A phenylalanine on a loop, close to a tyrosine and a helix-borne lysine, marks this site on a SLAP domain-containing protein from Brochothrix. The binder is an 88-residue helical minibinder. All structures and binding outcomes here are computational estimates, and none has been measured.

The target sequence is: MDWMDYPDTLSADELLEQLNQANIKDFKGYLLFNAYHFQAKLVSIYHALQASDTIVLDLYNPNTDTGEDLLIAMTIDGDYIIEQNKTTLVVPVSLEAVQVERYPYPAVVFLKAYTAKKITSTILADV

The starting binder is: SMTDIELLDKILDLLQAYAAGGGDEETKEEILRYREQVRDAKAQVLVLESLAALSRAQSAEEVKEVLAPIRRAFFELGNEIEAEAARQ

Predicted complex (target, then binder):
């Protein structure tokens, strides 16, 4: 995939811009990339997660860094991939905060690892 | 007032709730009220086609099969609308 050659240091903004410039809309029809940084959806996701479990939300409080957090992709099953503070969140369609998966690297690194089938997720399908 | 992007996001959430609730008439009416505010012609048509497809689904499996292309269509159209606005 073209993104395997992207620098590991790309920000979420830069990753989405590179995908858009390359006319890459999806990965195998499964991950649908957020080419235009739809921020209203991210806020909605964070509010739903807060309503689910406030204790978990200390890890990704939408009120402390909303300007840099980005929705990277949505799966065809309605799950989400978000970059927050150089980490990657995988959010299930259920929006149950206790089920959110956190990976300690930015979305570009996550996408490479996912493509290489190195991610073991209870949320994302193995495509 | 809500933008078309915000309206499509809200409508997609309601379509998913409609599908999960077995075709609840109250949810359908709410979807149609938000649709009345949508300005983009393709978006207006997409909402009606999505409701029709979900109304025809007769099993949980059919609902899943119908929702996947609906999610894709909404996401892609939202991005198209945003791209059009950026060229302005």
């Amino acid at each position: 995939m073209d993104w395997m050659d992207y620098p590991d240091t790309l920000s979420a903004d830069e990753l989405l811009e590179q995908l858009n410039q390359a006319n890459i809309k999806d990965f195998k029809g499964y991950l649908l990339f957020n080419a235009y940084h739809f921020q209203a959806k991210l806020v909605s996701i964070y509010h739903a997660l807060q309503a689910s479990d406030t204790i978990v939300l200390d890890l990704y409080n939408p009120n402390t860094d909303t300007g840099e957090d980005l929705l990277i992709a949505m799966t065809i099953d309605g799950d989400y991939i978000i970059e927050q503070n150089k980490t990657t969140l995988v959010v299930p369609v259920s929006l149950e905060a206790v089920q959110v998966e956190r990976y300690p690297y930015p979305a570009v690194v996550f996408l490479k690892a996912y493509t290489a089938k190195k991610i073991t997720s209870t949320i994302l399908a193995d495509v | 007032s809500m933008t078309d992007i915000e309206l499509l996001d809200k409508i997609l959430d309601l379509l998913q709730a409609y599908a999960a609730g077995g075709g609840d008439e109250e949810t359908k009416e709410e979807i149609l009220r938000y649709r009345e505010q949508v300005r983009d012609a393709k978006a207006q048509v997409l909402v009606l086609e999505s409701l029709a497809a979900l109304s025809r689904a007769q099993s949980a499996e059919e609902v899943k099969e119908v929702l996947a292309p609906i999610r894709r269509a909404f996401f892609e159209l939202g991005n198209e609308i945003e791209a059009e606005a950026a060229r302005q």

Binder helix 1 faces that phenylalanine, F38, and the lysine, K41. Helix 4 runs past the target's Y36, its strand residues L32, F33 and M74, and the turn from I76 to G78. Each variant changes the binder and is compared with the incumbent, the best design so far.

What does N79Q do in helix 4? Predicted binding is improved. N79 touches only the target's Y36, whereas Q79 also lies against N34 and F38 and hydrogen-bonds to the backbone of A35 and Y36. The extra methylene probably brings the amide within reach of that loop. This variant becomes the incumbent.

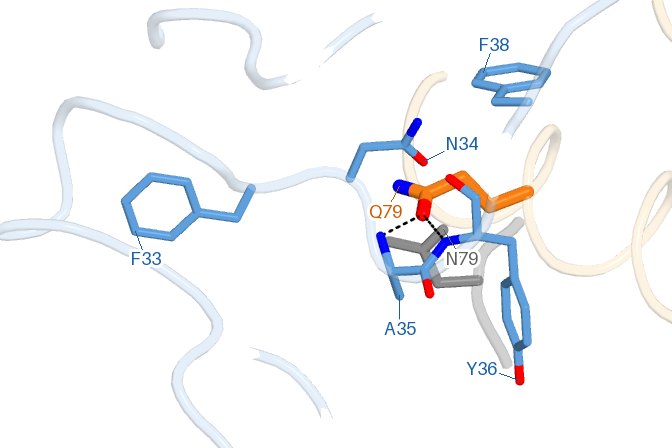
N79Q beside N34, A35, Y36 and F38, with the old side chain gray, the new one orange and target residues blue. Throughout, dashed lines are the polar contacts of just the one model drawn; the text counts only contacts that most of the models share.

How does D9E fare in helix 1? It is predicted to impair binding. D9 forms a salt bridge with the target's K41 and a hydrogen bond with S44, and E9 keeps the bridge but loses S44. The shorter acid seems to place its charge better, and it stays.

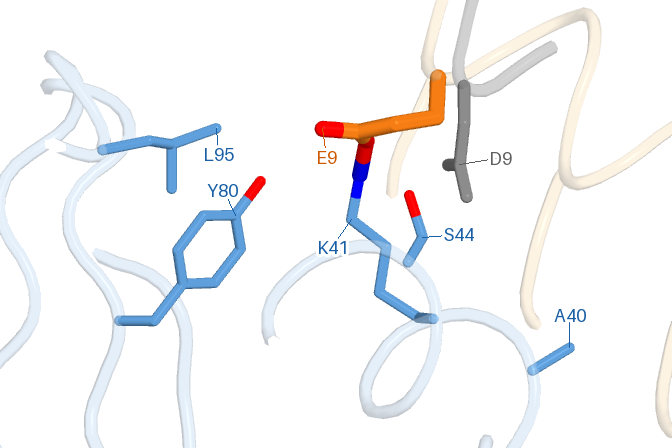
D9E with the target's A40, K41 and S44.

What about R72S in helix 4? Predicted binding is sharply reduced. R72 rests against the target's L32, and with serine no reliable bound arrangement emerges. Arginine's long hydrocarbon stem may cover the leucine in a way that serine cannot. R72 is kept.

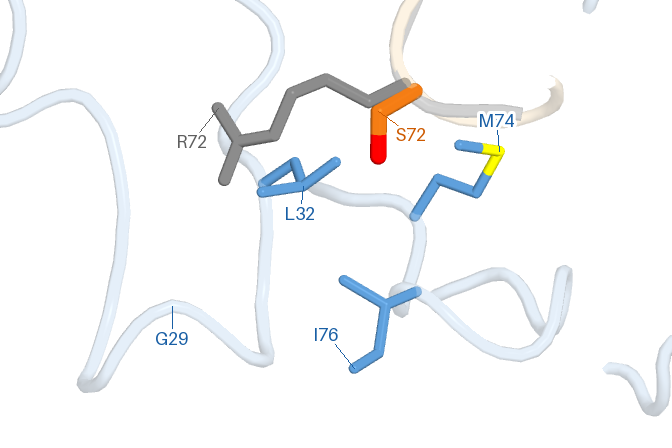
R72S near the target's G29, L32, M74 and I76.

What follows from F75M, one turn along? The change is predicted to be very harmful. F75 nestles among the target's L32, N34, F38, L71 and M74, while the methionine variant cannot be placed with confidence. Methionine is hydrophobic too, but a flexible chain is probably a poor substitute for a broad, rigid ring. The incumbent stands.

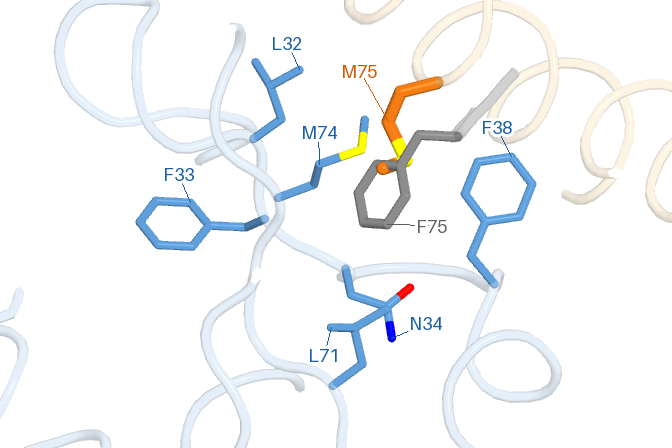
F75M among the target's L32, F33, N34, F38, L71 and M74.

How does D9I+F75L+A83E compare? Predicted binding is greatly reduced, and no convincing complex forms. The variant removes the acid paired with the target's K41, replaces the ring at the hydrophobic patch, and puts a charge where A83 meets Y36. Any of these could be responsible, and none is carried forward.

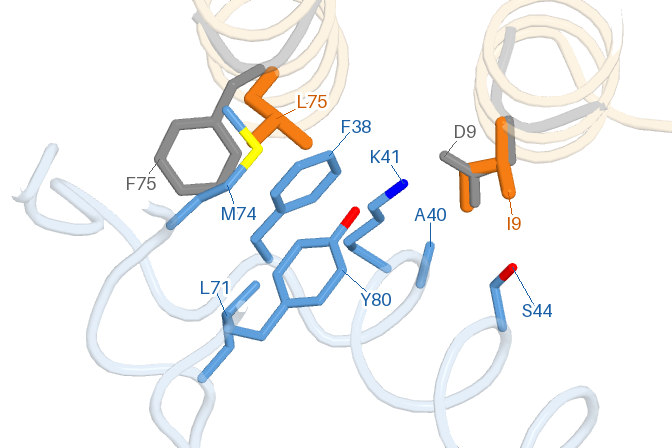
F75L and D9I laid onto the earlier design's pose, near the target's F38, K41, S44, L71 and M74.

What happens with R71L in helix 4? It is predicted to impair binding severely. R71 lies along the target's M74, D77 and G78 and hydrogen-bonds to the backbone of I76. Leucine is shorter and has no side-chain donor, which may be why the binder finds no dependable position. Arginine remains.

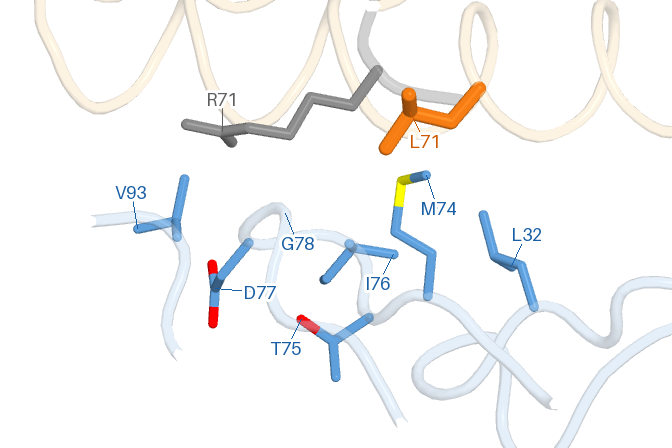
R71L beside the target's M74, I76, D77 and G78.

And R71I? Predicted binding is much reduced here too, again without a trustworthy complex. Isoleucine branches closer to the backbone than leucine, but is equally unable to supply arginine's hydrogen bond to the target's I76. The change is dropped.

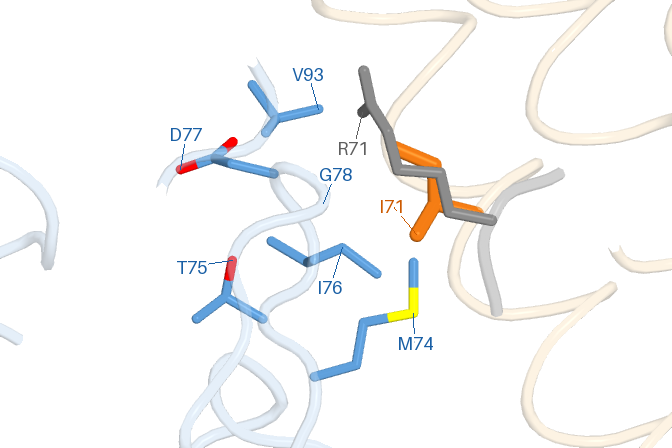
R71I with the target's turn from T75 to G78.

What comes of I5A+L15I+T27Q? Together they are predicted to be helpful. In helix 1, I5 touches the target's F38 and A40, and A5 keeps only F38. Binder positions 15, in helix 1, and 27, in helix 2, have no lasting target contact before or after, while A68 in helix 4 regains its starting contact with I76. The binder may settle a little differently, but the contacts do not single out a cause. All three changes enter the incumbent.

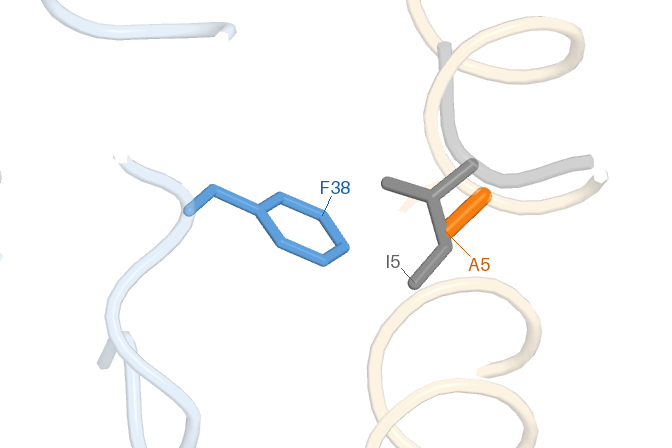
I5A beside the target's F38, with the old binder laid onto the new pose.

Where does R71N lead? Predicted binding is reduced. N71 preserves the hydrogen bond to the target's I76 backbone and touches that residue, but gives up arginine's contact with D77 and G78. A short amide apparently does only part of the job, so R71 stays.

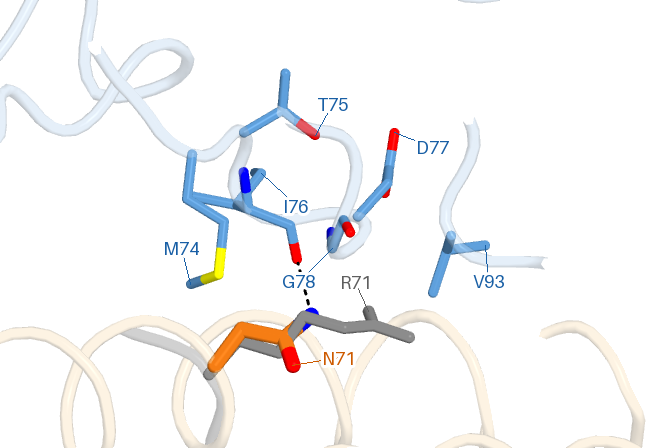
R71N next to the target's I76, D77 and G78.

What is the effect of Q16F+E82M+A83Y? The combination is predicted to be highly harmful, leaving no credible bound structure. In the incumbent, Q16 in helix 1 only grazes the target's V93, while E82 and A83 in helix 4 lie against F38 and Y36. Added bulk may crowd the interface, though the changes cannot be judged separately. They are set aside.

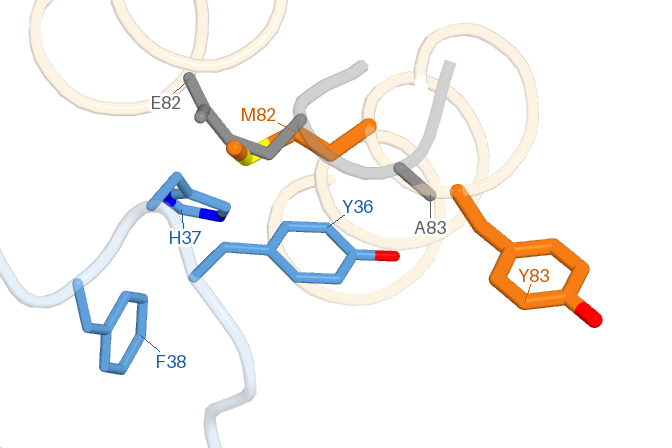
E82M and A83Y with the target's Y36, H37 and F38.

What does G78V bring to binder helix 4? It is predicted to improve binding greatly. The glycine hardly reaches the target's F38, whereas valine sits against the ring, and E6 in binder helix 1 now contacts it as well. A compact hydrophobic group plausibly fills a gap beside the phenylalanine, and replacing glycine may also steady the helix. This variant takes over as the incumbent.

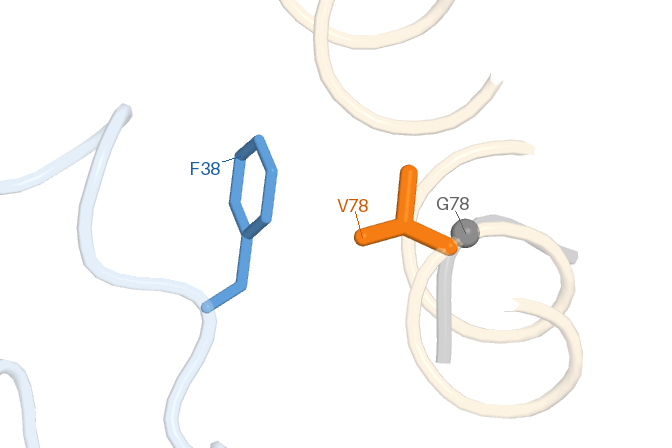
G78V beside the target's F38.

How does the design respond to D9A? Predicted binding is strongly reduced. A9 still touches the target's F38 and K41, but the salt bridge is gone, and binder residues E6 and E82 lose contact with F38. Alongside D9E, this suggests that both the charge and its placement matter. D9 is retained.

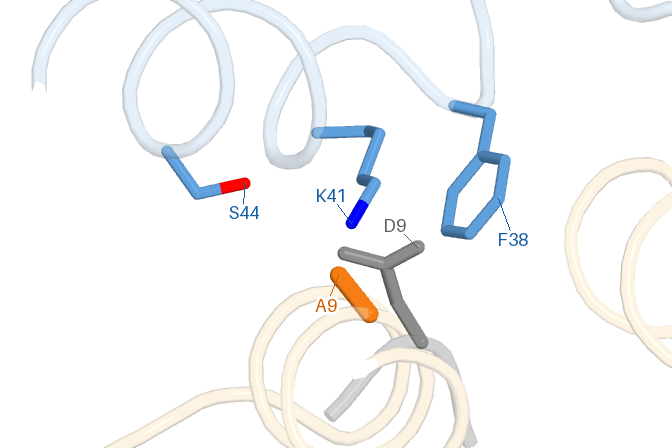
D9A with the target's F38, K41 and S44.

What about F75S? It is predicted to impair binding heavily. In this incumbent the ring covers the target's L32, F33, N34 and M74, and the serine variant has no well-defined binding position. A small polar side chain would leave that largely hydrophobic patch uncovered. Phenylalanine stays.

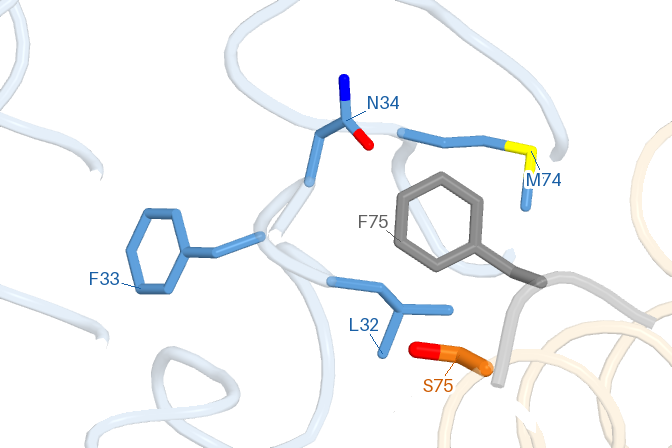
F75S facing the target's L32, F33, N34 and M74.

How does R71Y fare? Predicted binding is reduced by a wide margin. Tyrosine still reaches the target's D77 and G78, but loses M74 and the hydrogen bond to the I76 backbone. It also lacks a positive charge to complement the nearby D77. Size alone does not seem enough, and the incumbent is unchanged.

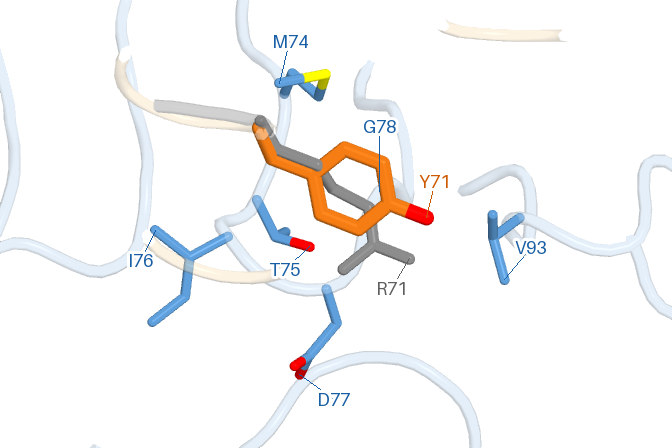
R71Y near the target's M74, I76, D77 and G78.

What does D9W+D13W+Q16W do to helix 1? It is predicted to be very harmful, and the binder adopts a different pose. D9 and D13 lose their salt bridges to the target's K41. W9 moves to K25 and L32, while W13 takes the patch that binder F75 occupied and hydrogen-bonds to the F33 backbone. W16, replacing a glutamine with only glancing contact, meets K41 and I45 and hydrogen-bonds to Y80. These new contacts apparently cannot make up for the original arrangement, and the variant is discarded.

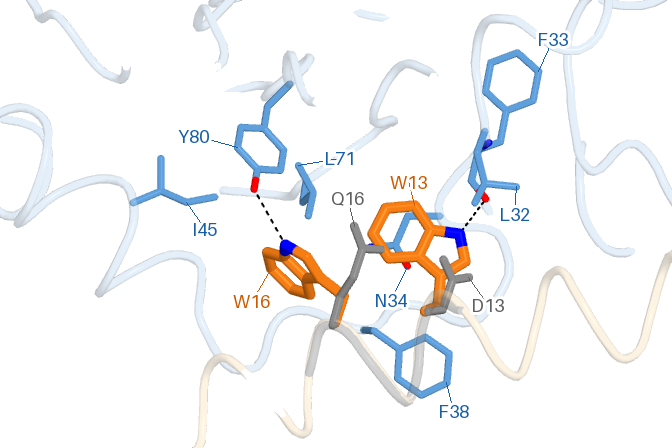
D13W and Q16W with the target's L32, F33, F38, I45 and Y80, the old binder laid onto the new pose.

What results from A68S+E82P+A83S in helix 4? Predicted binding is much reduced, and the pose shifts. S68 trades alanine's packing on the target's I76 for a hydrogen bond to its backbone, while P82 and S83 let go of F38 and Y36. Binder F75 also loses F33, V78 loses F38, and Q79 loses its bond to A35. Proline could distort the helix, but its part is not isolated. None of the changes is kept.

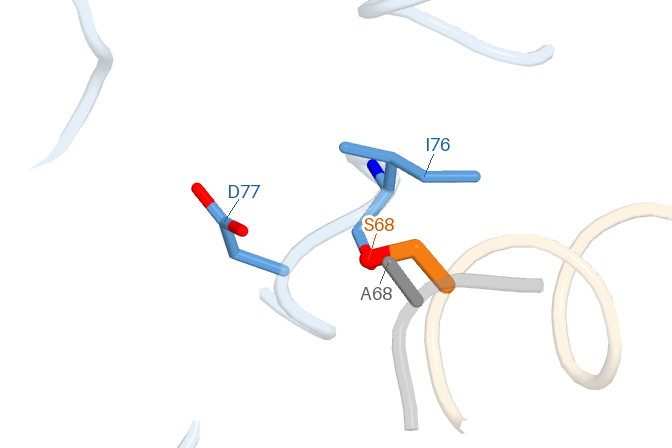
A68S beside the target's I76 and D77.

What happens with R71Q? It is predicted to impair binding greatly. Q71 holds the hydrogen bond to the target's I76 backbone but loses M74, D77 and G78, and binder Q79's added contact with Y36 does not compensate. As with asparagine, the bond alone seems insufficient. The contacts do not clearly explain why this loss is the larger one, and the two variants come from different incumbents. R71 remains.

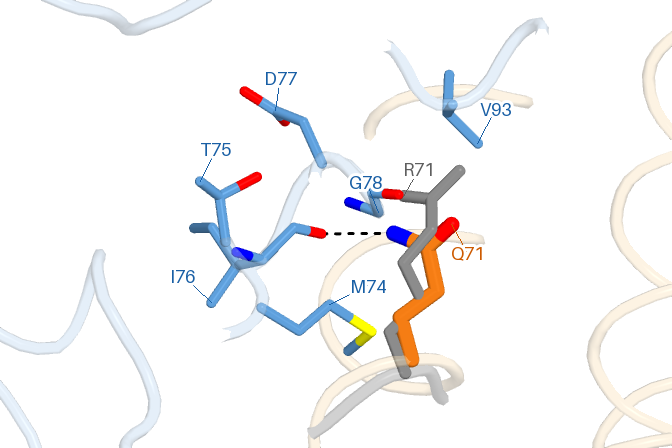
R71Q with the target's M74, I76, D77 and G78.

Which design is best overall? It is the one carrying I5A+L15I+T27Q+G78V+N79Q, whose interface is modelled with confidence and whose predicted binding is greatly improved over the start.

Its sequence is: SMTDAELLDKILDLIQAYAAGGGDEEQKEEILRYREQVRDAKAQVLVLESLAALSRAQSAEEVKEVLAPIRRAFFELVQEIEAEAARQ

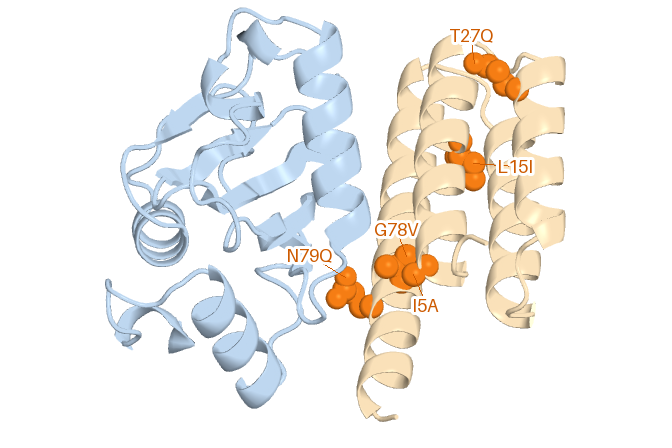
The whole final complex, with the target pale blue, the binder pale orange and side chains that differ from the start shown as orange spheres.

What does this target want from a binder? The predictions favor close packing around its F38, with valine at binder position 78 and A5, E6, D9 and E82 also against the ring. They favor glutamine at 79 to reach the backbone of the target's A35 and Y36, and phenylalanine at 75 to cover its L32, F33, N34 and M74. Opposite the target's K41 they favor aspartate at 9, accompanied by D13, which is never changed alone.

Arginine is preferred at binder position 71, probably because it combines reach, positive charge and a hydrogen bond to the target's I76 backbone. It is also preferred at 72, where it covers the target's L32 and, in the final model, bonds to the G29 backbone. Alanines at binder positions 68 and 83 sit against I76 and Y36, though the evidence for them comes only from combined changes.

The predictions argue against replacing either arginine, giving up the ring at 75, or lengthening or neutralizing the acid at 9. They also disfavor the tested combinations that load the interface with bulky aromatics or put proline into helix 4.